# Side-chain replacements in an antibody Fv against steroid Delta-isomerase

The target is steroid Delta-isomerase from Actinomycetes: MAAQQIRETAERYVQLVATGPTSEILSLYAPDAVVEDPIGSDPRHGHEAIEQLYQALESMERKTELHAARIVGNHAAVSFTLVGEAGGHRMTLSAIDAMEFDEQGRITSMRAYWGPRRPDQRTDLSPATGPSAR

The starting Fv, numbered sequentially along each chain: VH: EVQLVESGGVVVQPGGSLRLSCAASGFTFRHRIMSWVRQAPGKGLEWVSLISVDGEEEYYADSVKGRFTISRDNSKNSLYLQMSSLRAEDTALYYCASLFSGFSALIITGMDVWGKGTTVTVSS VL: DIQMTQSPSSLSASVGDRVTITCQASQVVKKALNWYQQKPGKAPKLLIYDASYLQTGVPSRFSGSGSGTDFTFTISSLQPEDIATYYCQQSYSIPLTFGPGTKVDIK

This is the structural model for those sequences.
Amino acid sequence: MAAQQIRETAERYVQLVATGPTSEILSLYAPDAVVEDPIGSDPRHGHEAIEQLYQALESMERKTELHAARIVGNHAAVSFTLVGEAGGHRMTLSAIDAMEFDEQGRITSMRAYWGPRRPDQRTDLSPATGPSAR
Amino acid sequence: EVQLVESGGVVVQPGGSLRLSCAASGFTFRHRIMSWVRQAPGKGLEWVSLISVDGEEEYYADSVKGRFTISRDNSKNSLYLQMSSLRAEDTALYYCASLFSGFSALIITGMDVWGKGTTVTVSS
Amino acid sequence: DIQMTQSPSSLSASVGDRVTITCQASQVVKKALNWYQQKPGKAPKLLIYDASYLQTGVPSRFSGSGSGTDFTFTISSLQPEDIATYYCQQSYSIPLTFGPGTKVDIK
């Protein structure tokens, strides 16, 4: 039951990243939620800071594809690809989002794993910024 | 404290070459799309170049394409602009700027951090 | 390339006046339109991103609206510290392009 609700929220999140609006994405978050996107960036505390992250997507033609979600207790790990297009330029981002949920099923913590290769990483076979951790 | 500091601007003759540098501190440089913007004396802002977070994609204004090369070294938190075949119309204050984003490989948004600029003068 | 225009090129207004600046893109940019303030001798400062969102730390008297090709920037009550040149800039398409600027003075 709780796992099914968490899975449905994760699926809706990935869908809303593609289709918005930002207000619906925010409704999935607890009011004092913390987002780190990507991991290693300054944390975004609360709806106003989190809103800024998703507002940046609104002007871009974009779509998402959910690859996997793993749920354990009140935690989820969600793998998906975002493809965006603006100004004739096509971009692809593959991310894993680690999420924690409260008793009402709202996201309280989200950490996104994506980013450029660090200088000490092995050459990856994947193009661009694939699903490698950062 | 978030900071961008440009250097390398000098007086140079037409046809000459020059390399500008920009040192970043106080934020995670490798997560930011970086840009050069210039402003000729008494004129408006002109975008010059932009480079993706991993340095794999470089974009240029038509006015500098083929003459300028943007690059970055994420291990040194540094952005560069190699300028060649300089012309009088390249005379400007050159700003280093950073774009914010959570999906920075896909999102070109506003430039939220700016340096104070470095002056390039192309004069015979 | 997307050309940006701004109107007016300059204006003078009294403290407390409502100031409106318009920006027009030669092609659709949806909401990918930013507004910058540049005071004399200083670097530009981002005020508004994606047409209407206020950057952190920017006073609420500044606002933006519009989508597509027509955009409006408003200072609801002009203050002495708002003397500056204001630029719009589209971020929808490379090359990124700025408007020519609007100089705002106090009379």
């Amino acid at each position: 039951m709780a796992a099914q609700q968490i899975r449905e929220t994760a699926e809706r999140y990935v869908q809303l990243v593609a289709t918005g609006p930002t207000s619906e994405i925010l409704s999935l978050y607890a009011p004092d939620a913390v987002v780190e996107d990507p991991i290693g960036s300054d944390p975004r505390h609360g709806h106003e800071a989190i809103e800024q992250l998703y507002q940046a997507l609104e002007s871009m033609e974009r779509k998402t594809e959910l690859h996997a979600a793993r749920i354990v207790g009140n935690h989820a790990a969600v793998s998906f690809t975002l493809v965006g297009e603006a100004g004739g330029h096509r971009m692809t981002l593959s991310a894993i989002d680690a999420m924690e949920f409260d008793e009402q099923g709202r996201i309280t913590s989200m950490r996104a794993y994506w980013g450029p290769r660090r200088p000490d990483q092995r050459t990856d076979l994947s193009p661009a910024t694939g699903p490698s951790a950062r | 404290e978030v900071q961008l500091v440009e250097s390398g601007g000098v007086v140079v003759q037409p046809g000459g070459s020059l390399r500008l540098s920009c040192a970043a501190s106080g934020f995670t440089f490798r997560h930011r799309i970086m840009s050069w913007v210039r402003q000729a004396p008494g004129k408006g802002l002109e975008w010059v170049s932009l480079i993706s977070v991993d340095g794999e994609e470089e974009y240029y204004a038509d006015s500098v394409k083929g003459r300028f090369t943007i690059s970055r070294d994420n291990s040194k938190n540094s952005l560069y602009l190699q300028m060649s075949s300089l012309r009088a119309e390249d005379t400007a204050l050159y700003y280093c700027a950073s774009l914010f984003s959570g999906f920075s490989a896909l999102i070109i948004t506003g430039m939220d951090v700016w340096g104070k600029g470095t002056t390039v003068t192309v004069s015979s | 390339d997307i050309q940006m225009t701004q109107s007016p090129s300059s204006l003078s207004a009294s403290v407390g006046d409502r100031v409106t600046i318009t920006c027009q893109a030669s092609q659709v940019v949806k909401k990918a339109l930013n507004w910058y303030q540049q005071k004399p001798g200083k670097a530009p400062k981002l005020l508004i991103y994606d047409a209407s969102y206020l950057q952190t730390g920017v006073p609420s008297r500044f606002s933006g609206s519009g989508s597509g090709t027509d955009f409006t920037f408003t200072i609801s009550s002009l203050q002495p510290e708002d003397i500056a040149t204001y630029y719009c800039q589209q971020s929808y398409s490379i090359p990124l392009t700025f408007g020519p600027g609007t100089k705002v003075d106090i009379k």

All structures and binding changes here are computed predictions, not laboratory measurements.

## Heavy-chain V53->T + I107->F + T109->R

Heavy-chain V53, in CDR-H2, grazes target P116. In CDR-H3, I107 rests against target A56 and L57, and T109 just reaches A56.

Per the model, binding after these replacements moves downward relative to the starting design, which remains the baseline. The candidate has no reliable pose, so neither its contacts nor the responsible replacement can be identified.

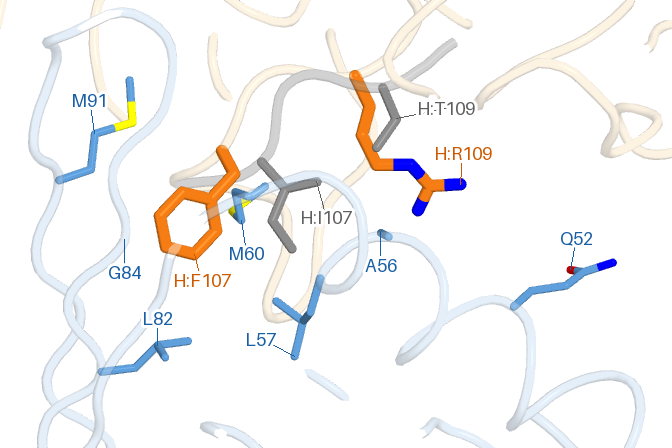
Heavy-chain I107->F and T109->R near target A56, L57 and M60, with old side chains gray, new ones orange and target residues blue. These views use one predicted model apiece and draw its polar contacts as dashes; the description keeps to bonds found in a majority of the models.

## Heavy-chain L106->V

In CDR-H3, L106 lies against target M60 and the strand residues L82, M91, T92 and L93.

With L106->V, the predicted association seems to improve, and this candidate becomes the baseline. Valine gives up M60 but keeps the strand contacts. Its shorter, branched side chain may fit this largely hydrophobic surface with less crowding.

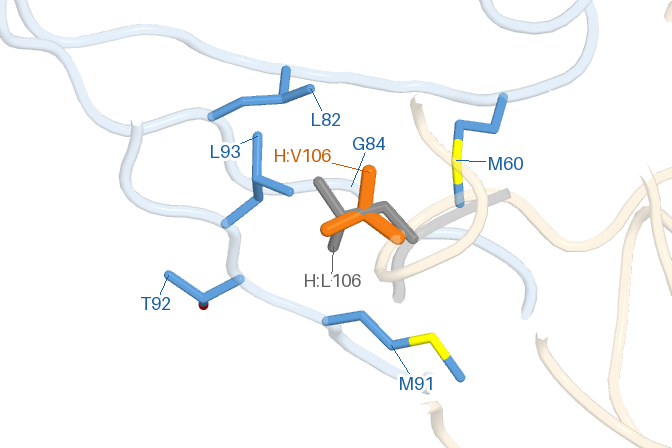
Heavy-chain L106->V among target M60, L82, M91, T92 and L93.

## Heavy-chain S104->Y

S104, a small CDR-H3 residue, only brushes target W114.

This small-to-aromatic replacement strengthens predicted binding and is carried forward. The tyrosine packs against target F80, L82, L93 and W114 and hydrogen-bonds to Y13 and D97, while its backbone bonds to D37. The pose shifts: heavy-chain Y59 and light-chain S93 gain hydrogen bonds to the backbones of target R90 and G87, respectively, and the light chain loses bonds to target Q55 and E58. Tyrosine probably suits this pocket because its ring fills hydrophobic space while its hydroxyl finds polar partners.

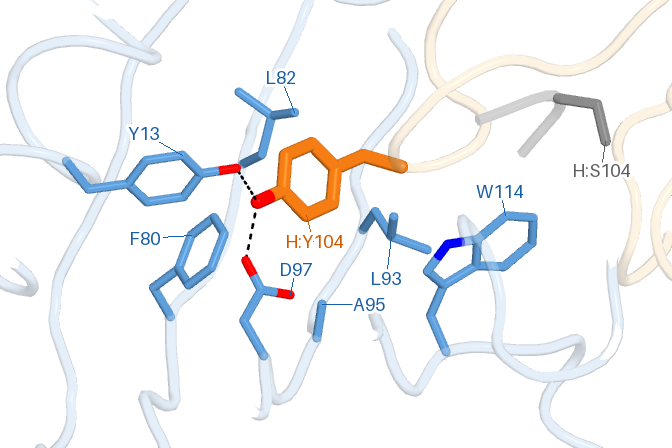
Heavy-chain S104->Y with target Y13, F80, L82, D97 and W114, the old binder laid onto the new pose.

## Heavy-chain V53->P + I107->F

Heavy-chain V53 still sits at the fringe of target P116, and I107 lies on the target's helical A56 and L57.

The thing to know about this pair is that it greatly weakens the predicted interaction, so the baseline stands. Proline remains marginal to P116, while phenylalanine leaves A56 and spreads across target L57, M60, L82, G84 and M91. The pose shifts, and heavy-chain Y104 loses target L93. The larger ring may disturb the loop's seating, although this candidate cannot separate its effect from the proline's.

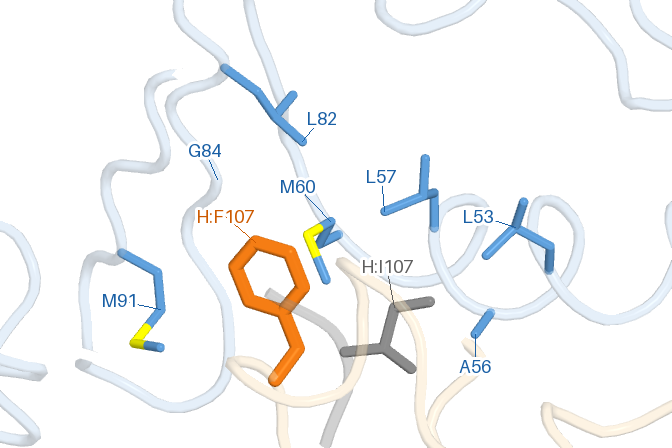
Heavy-chain I107->F beside target A56, L57, M60, L82, G84 and M91.

## Heavy-chain H31->F

H31, in CDR-H1, packs against P38 in a target loop.

H31->F, compared with the baseline, is predicted to reduce affinity and is set aside. Phenylalanine keeps P38 and adds target G40 and S41, and heavy-chain F100 picks up target Q52. However, heavy-chain Y104 loses its hydrogen bond to target Y13. In this setting, the extra surface contact may not repay a disturbance in the pocket.

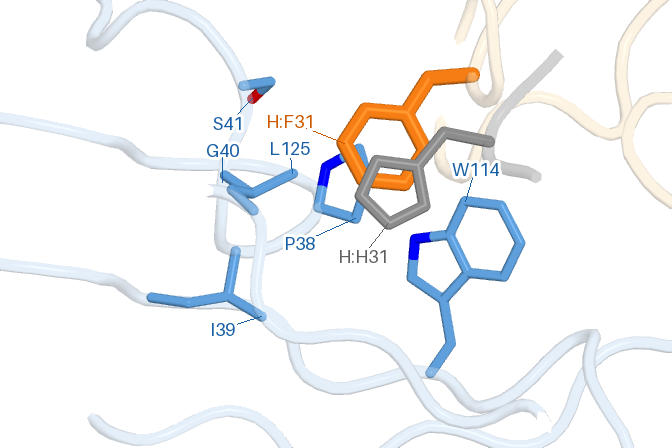
Heavy-chain H31->F near target P38, G40, S41 and W114.

## Heavy-chain R30->H

R30, also in CDR-H1, leans on target P116.

If R30->H is made, the binder is expected to bind about equally well, and the baseline keeps arginine. Histidine touches the same proline, suggesting that this contact needs neither arginine's length nor its charge.

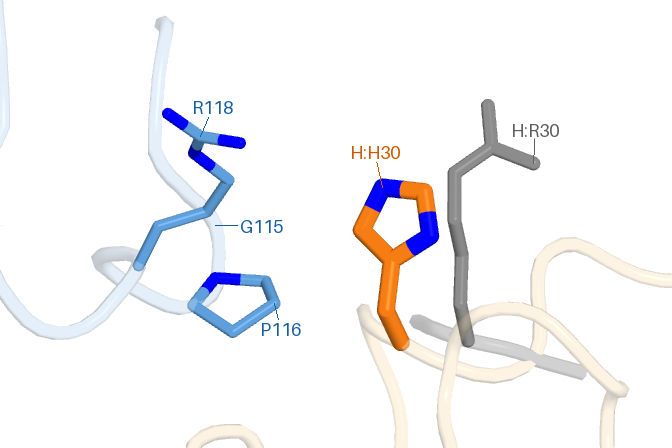
Heavy-chain R30->H beside target G115, P116 and R118.

## Heavy-chain I107->F

This candidate changes only I107, the CDR-H3 residue against target A56 and L57.

Per the model, binding after I107->F moves sharply downward, and the baseline is retained. The ring contacts target L57 and M60, but the pose shifts. Heavy-chain I33 loses target M91, and the hydrogen bonds from heavy-chain Y59 to the target R90 backbone and from Y104 to target Y13 disappear. With its present neighbors, the loop apparently cannot take the added bulk without sacrificing contacts elsewhere.

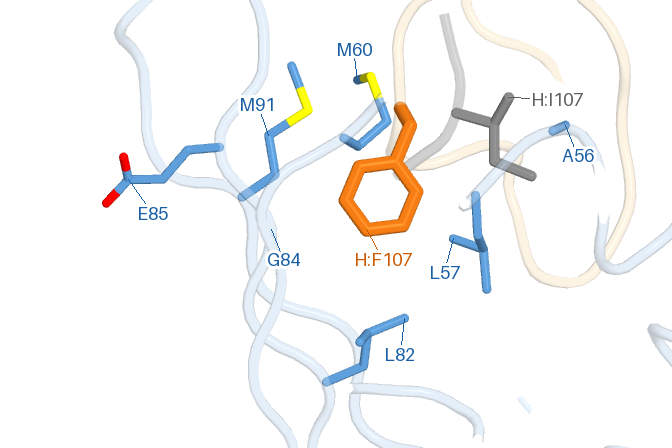
Heavy-chain I107->F near target A56, L57, M60 and M91.

## Heavy-chain H31->F + F103->P + I107->F

Heavy-chain H31 touches target P38, and I107 touches A56 and L57. F103, in CDR-H3, lies against target D37, L53 and Y54.

With these replacements together, the predicted association seems to improve, and all three enter the baseline. F31 packs against target P38 and W114, and P103 follows the target helix at L53, Y54 and L57. F107 now retains A56 and L57 while extending to target M60, R62 and L82.

Each new phenylalanine is unfavorable alone on the same baseline, so context matters. A compact, rigid proline may free space or shape the loop so that the rings fit. F103->P is not tested alone, however, and the gain belongs to the combination.

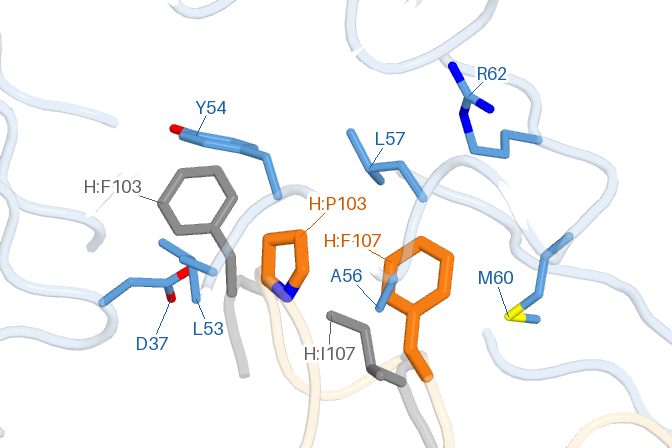
Heavy-chain F103->P and I107->F along target L53, Y54, A56, L57, M60 and R62.

## Heavy-chain T109->R

In CDR-H3, T109 makes only glancing contact with target A56.

This lengthening of the side chain strengthens predicted binding, and R109 joins the baseline. Arginine packs against A56 and hydrogen-bonds to the backbone of target Q52. No salt bridge appears, so reach and hydrogen-bond donation are the likely advantages. The first candidate also carries R109, but its different background and accompanying replacements may mask any benefit.

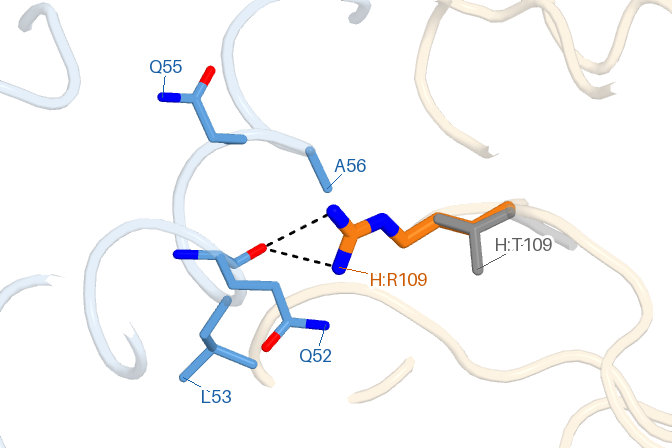
Heavy-chain T109->R beside target Q52, L53, Q55 and A56.

## Heavy-chain Y104->R

Y104 now sits among target F80, L82, A95, D97, A112 and W114. It hydrogen-bonds to Y13 and D97 and, through its backbone, to D37.

The thing to know about Y104->R is that it greatly weakens the predicted interaction, so tyrosine stays. Arginine keeps a bond to Y13 and forms salt bridges with D37 and D97, but loses F80, A95 and A112. Heavy-chain E57 also loses its packing against target M91. Burying a charge costs favorable interactions with water, and the salt bridges probably cannot offset both that cost and the missing ring.

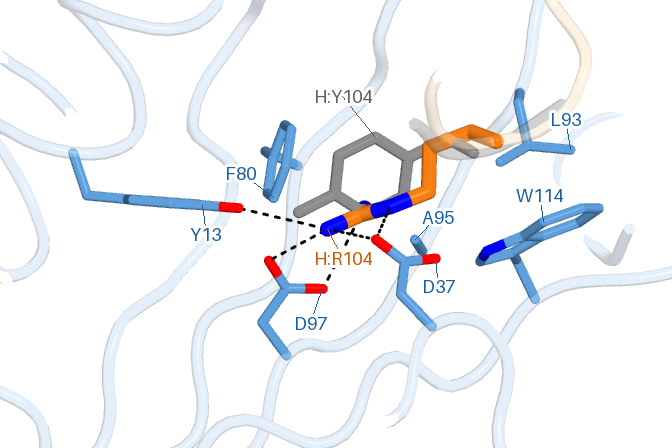
Heavy-chain Y104->R among target Y13, D37, F80, A95, D97 and W114.

## Heavy-chain F100->L + S101->P

In CDR-H3, F100 has no consistent target contact, and S101 skims target L53.

This pair, compared with the baseline, is predicted to enhance affinity, and both replacements are kept. L100 likewise has no stable contact, and P101 only grazes target R44 and L53. Elsewhere, light-chain Y53 gains packing and a hydrogen bond with target E51, while heavy-chain R30 loses target P116. The replaced residues' own contacts do not explain the gain. A better-shaped or stiffer loop is plausible, but neither replacement can be credited separately.

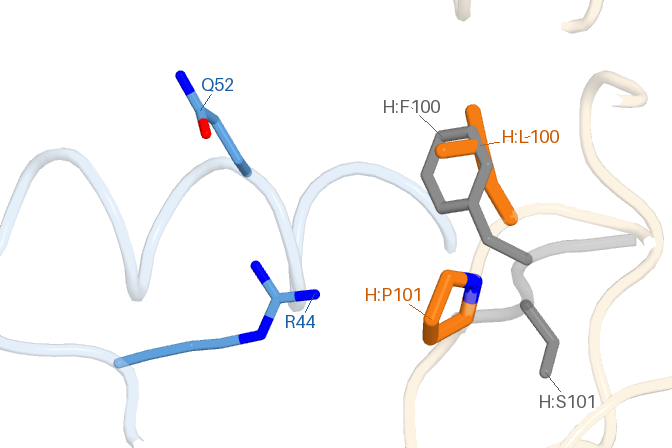
Heavy-chain F100->L and S101->P with target R44 and Q52.

## Light-chain I94->T

I94, in CDR-L3, packs against target G88 and H89 and shares a backbone-to-backbone hydrogen bond with G87.

If I94->T is made, the binder is expected to bind about as well as before, so the baseline is unchanged. Threonine still touches H89, bonds to the G88 backbone and uses its own backbone to bond to H89. This target loop seems to accept either branched side chain, with rearranged hydrogen bonds making up for reduced packing.

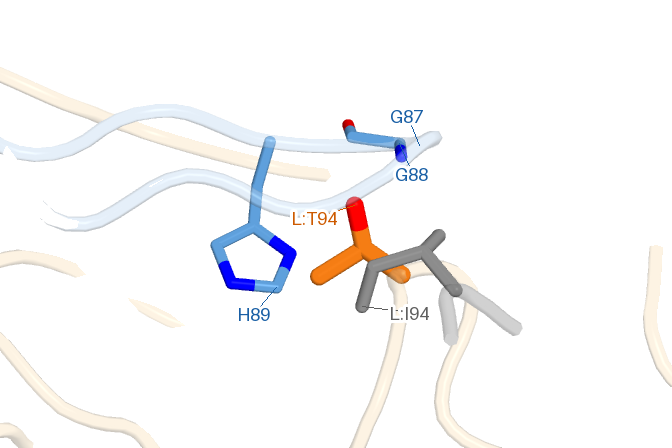
Light-chain I94->T against target G87, G88 and H89.

## Light-chain Y92->R

Y92, also in CDR-L3, rests on target S59 and A86.

Per the model, binding after Y92->R moves neither clearly up nor down, and the baseline keeps tyrosine. Arginine forms a salt bridge with target E61 and bonds to the S59 backbone, while light-chain I94 gains contact with target A86. Meanwhile, heavy-chain I108 loses target H89 and M91, and light-chain S93 loses its bond to target G87. The gains and losses appear to cancel.

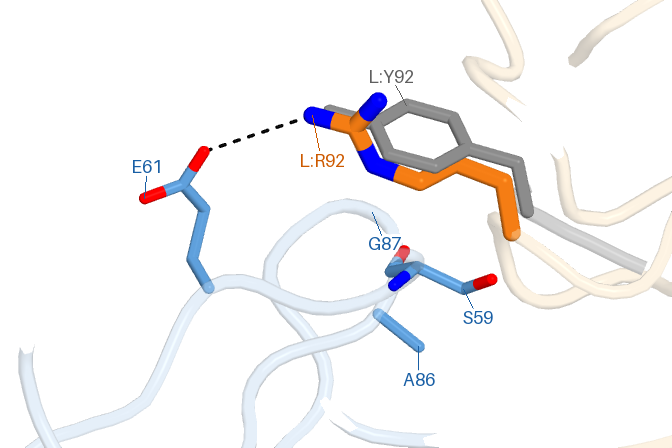
Light-chain Y92->R near target S59, E61, A86 and G87.

## Heavy-chain A105->G

A105, in CDR-H3, packs against target W114.

With A105->G, the predicted association seems to hold, and alanine remains in the baseline. Glycine scarcely reaches W114. Heavy-chain R30 regains target P116, while heavy-chain E57 loses its bond to the target T92 backbone. The alanine methyl probably contributes little on balance.

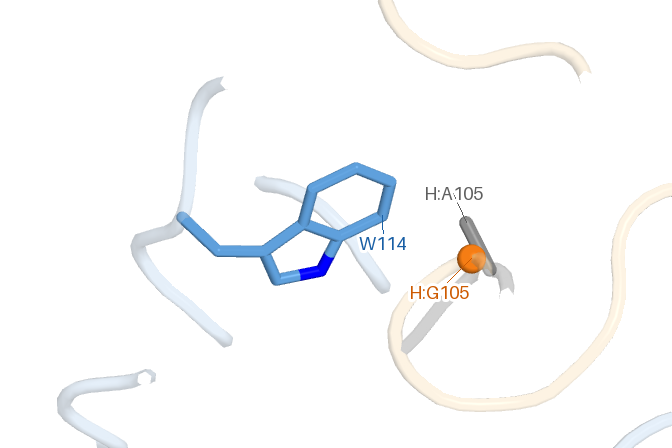
Heavy-chain A105->G next to target W114.

## Light-chain Y53->T

In CDR-L2, Y53 lies along target E51, Q52 and Q55, hydrogen-bonding to E51 and Q55.

This aromatic-to-small replacement leaves predicted binding about as is and is not adopted. Threonine loses E51 but still packs against Q52 and bonds to Q55, and light-chain D50 adds a bond to Q55. This polar helix face seems to accept different hydrogen-bond partners without requiring a ring.

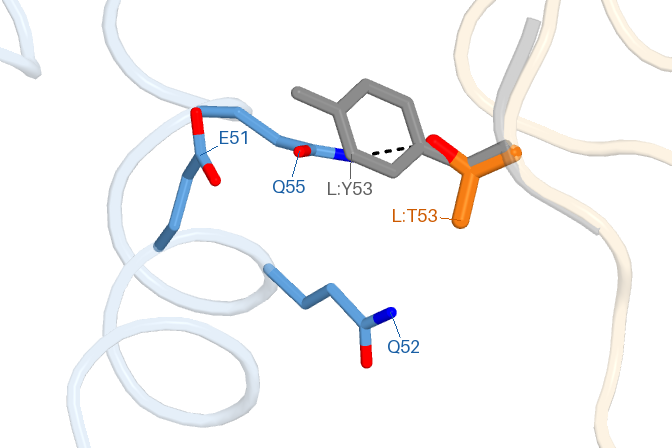
Light-chain Y53->T beside target E51, Q52 and Q55.

## The resulting design

The best design carries heavy-chain H31->F + F100->L + S101->P + F103->P + S104->Y + L106->V + I107->F + T109->R, with the light chain unchanged. It is predicted to bind far better than the start, and its interface is modelled with confidence.

Its sequence: VH: EVQLVESGGVVVQPGGSLRLSCAASGFTFRFRIMSWVRQAPGKGLEWVSLISVDGEEEYYADSVKGRFTISRDNSKNSLYLQMSSLRAEDTALYYCASLLPGPYAVFIRGMDVWGKGTTVTVSS VL: DIQMTQSPSSLSASVGDRVTITCQASQVVKKALNWYQQKPGKAPKLLIYDASYLQTGVPSRFSGSGSGTDFTFTISSLQPEDIATYYCQQSYSIPLTFGPGTKVDIK

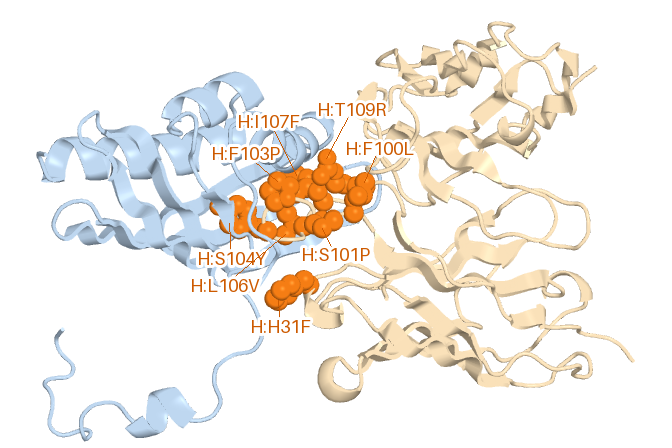
The whole final complex, with the target pale blue, the binder pale orange and side chains that differ from the start as orange spheres.

## What this target wants from a binder

The predictions favor an interface centered on CDR-H3. Heavy-chain position 104 does best with tyrosine, which combines aromatic packing near target F80 and L82 with hydrogen bonds to Y13 and D97. Position 106 prefers valine to leucine against the target strands, and 109 benefits from an arginine that reaches the target Q52 backbone. Phenylalanines at heavy-chain 31 and 107 are favored only in combination with P103, and L100 and P101 are favored as a pair.

Around this core, heavy-chain I33, S52, E57 and I108 cover target M91, CDR-L3 holds the target loop around G87, and light-chain K30 pairs with target E61. Heavy-chain 30 and 105 and light-chain 53, 92 and 94 tolerate the alternatives tried, without clear gain.

The predictions argue against arginine at heavy-chain 104 despite its salt bridges, and against introducing either phenylalanine alone while F103 is present. They favor added bulk where it leaves the tyrosine's pocket and the surrounding contacts intact.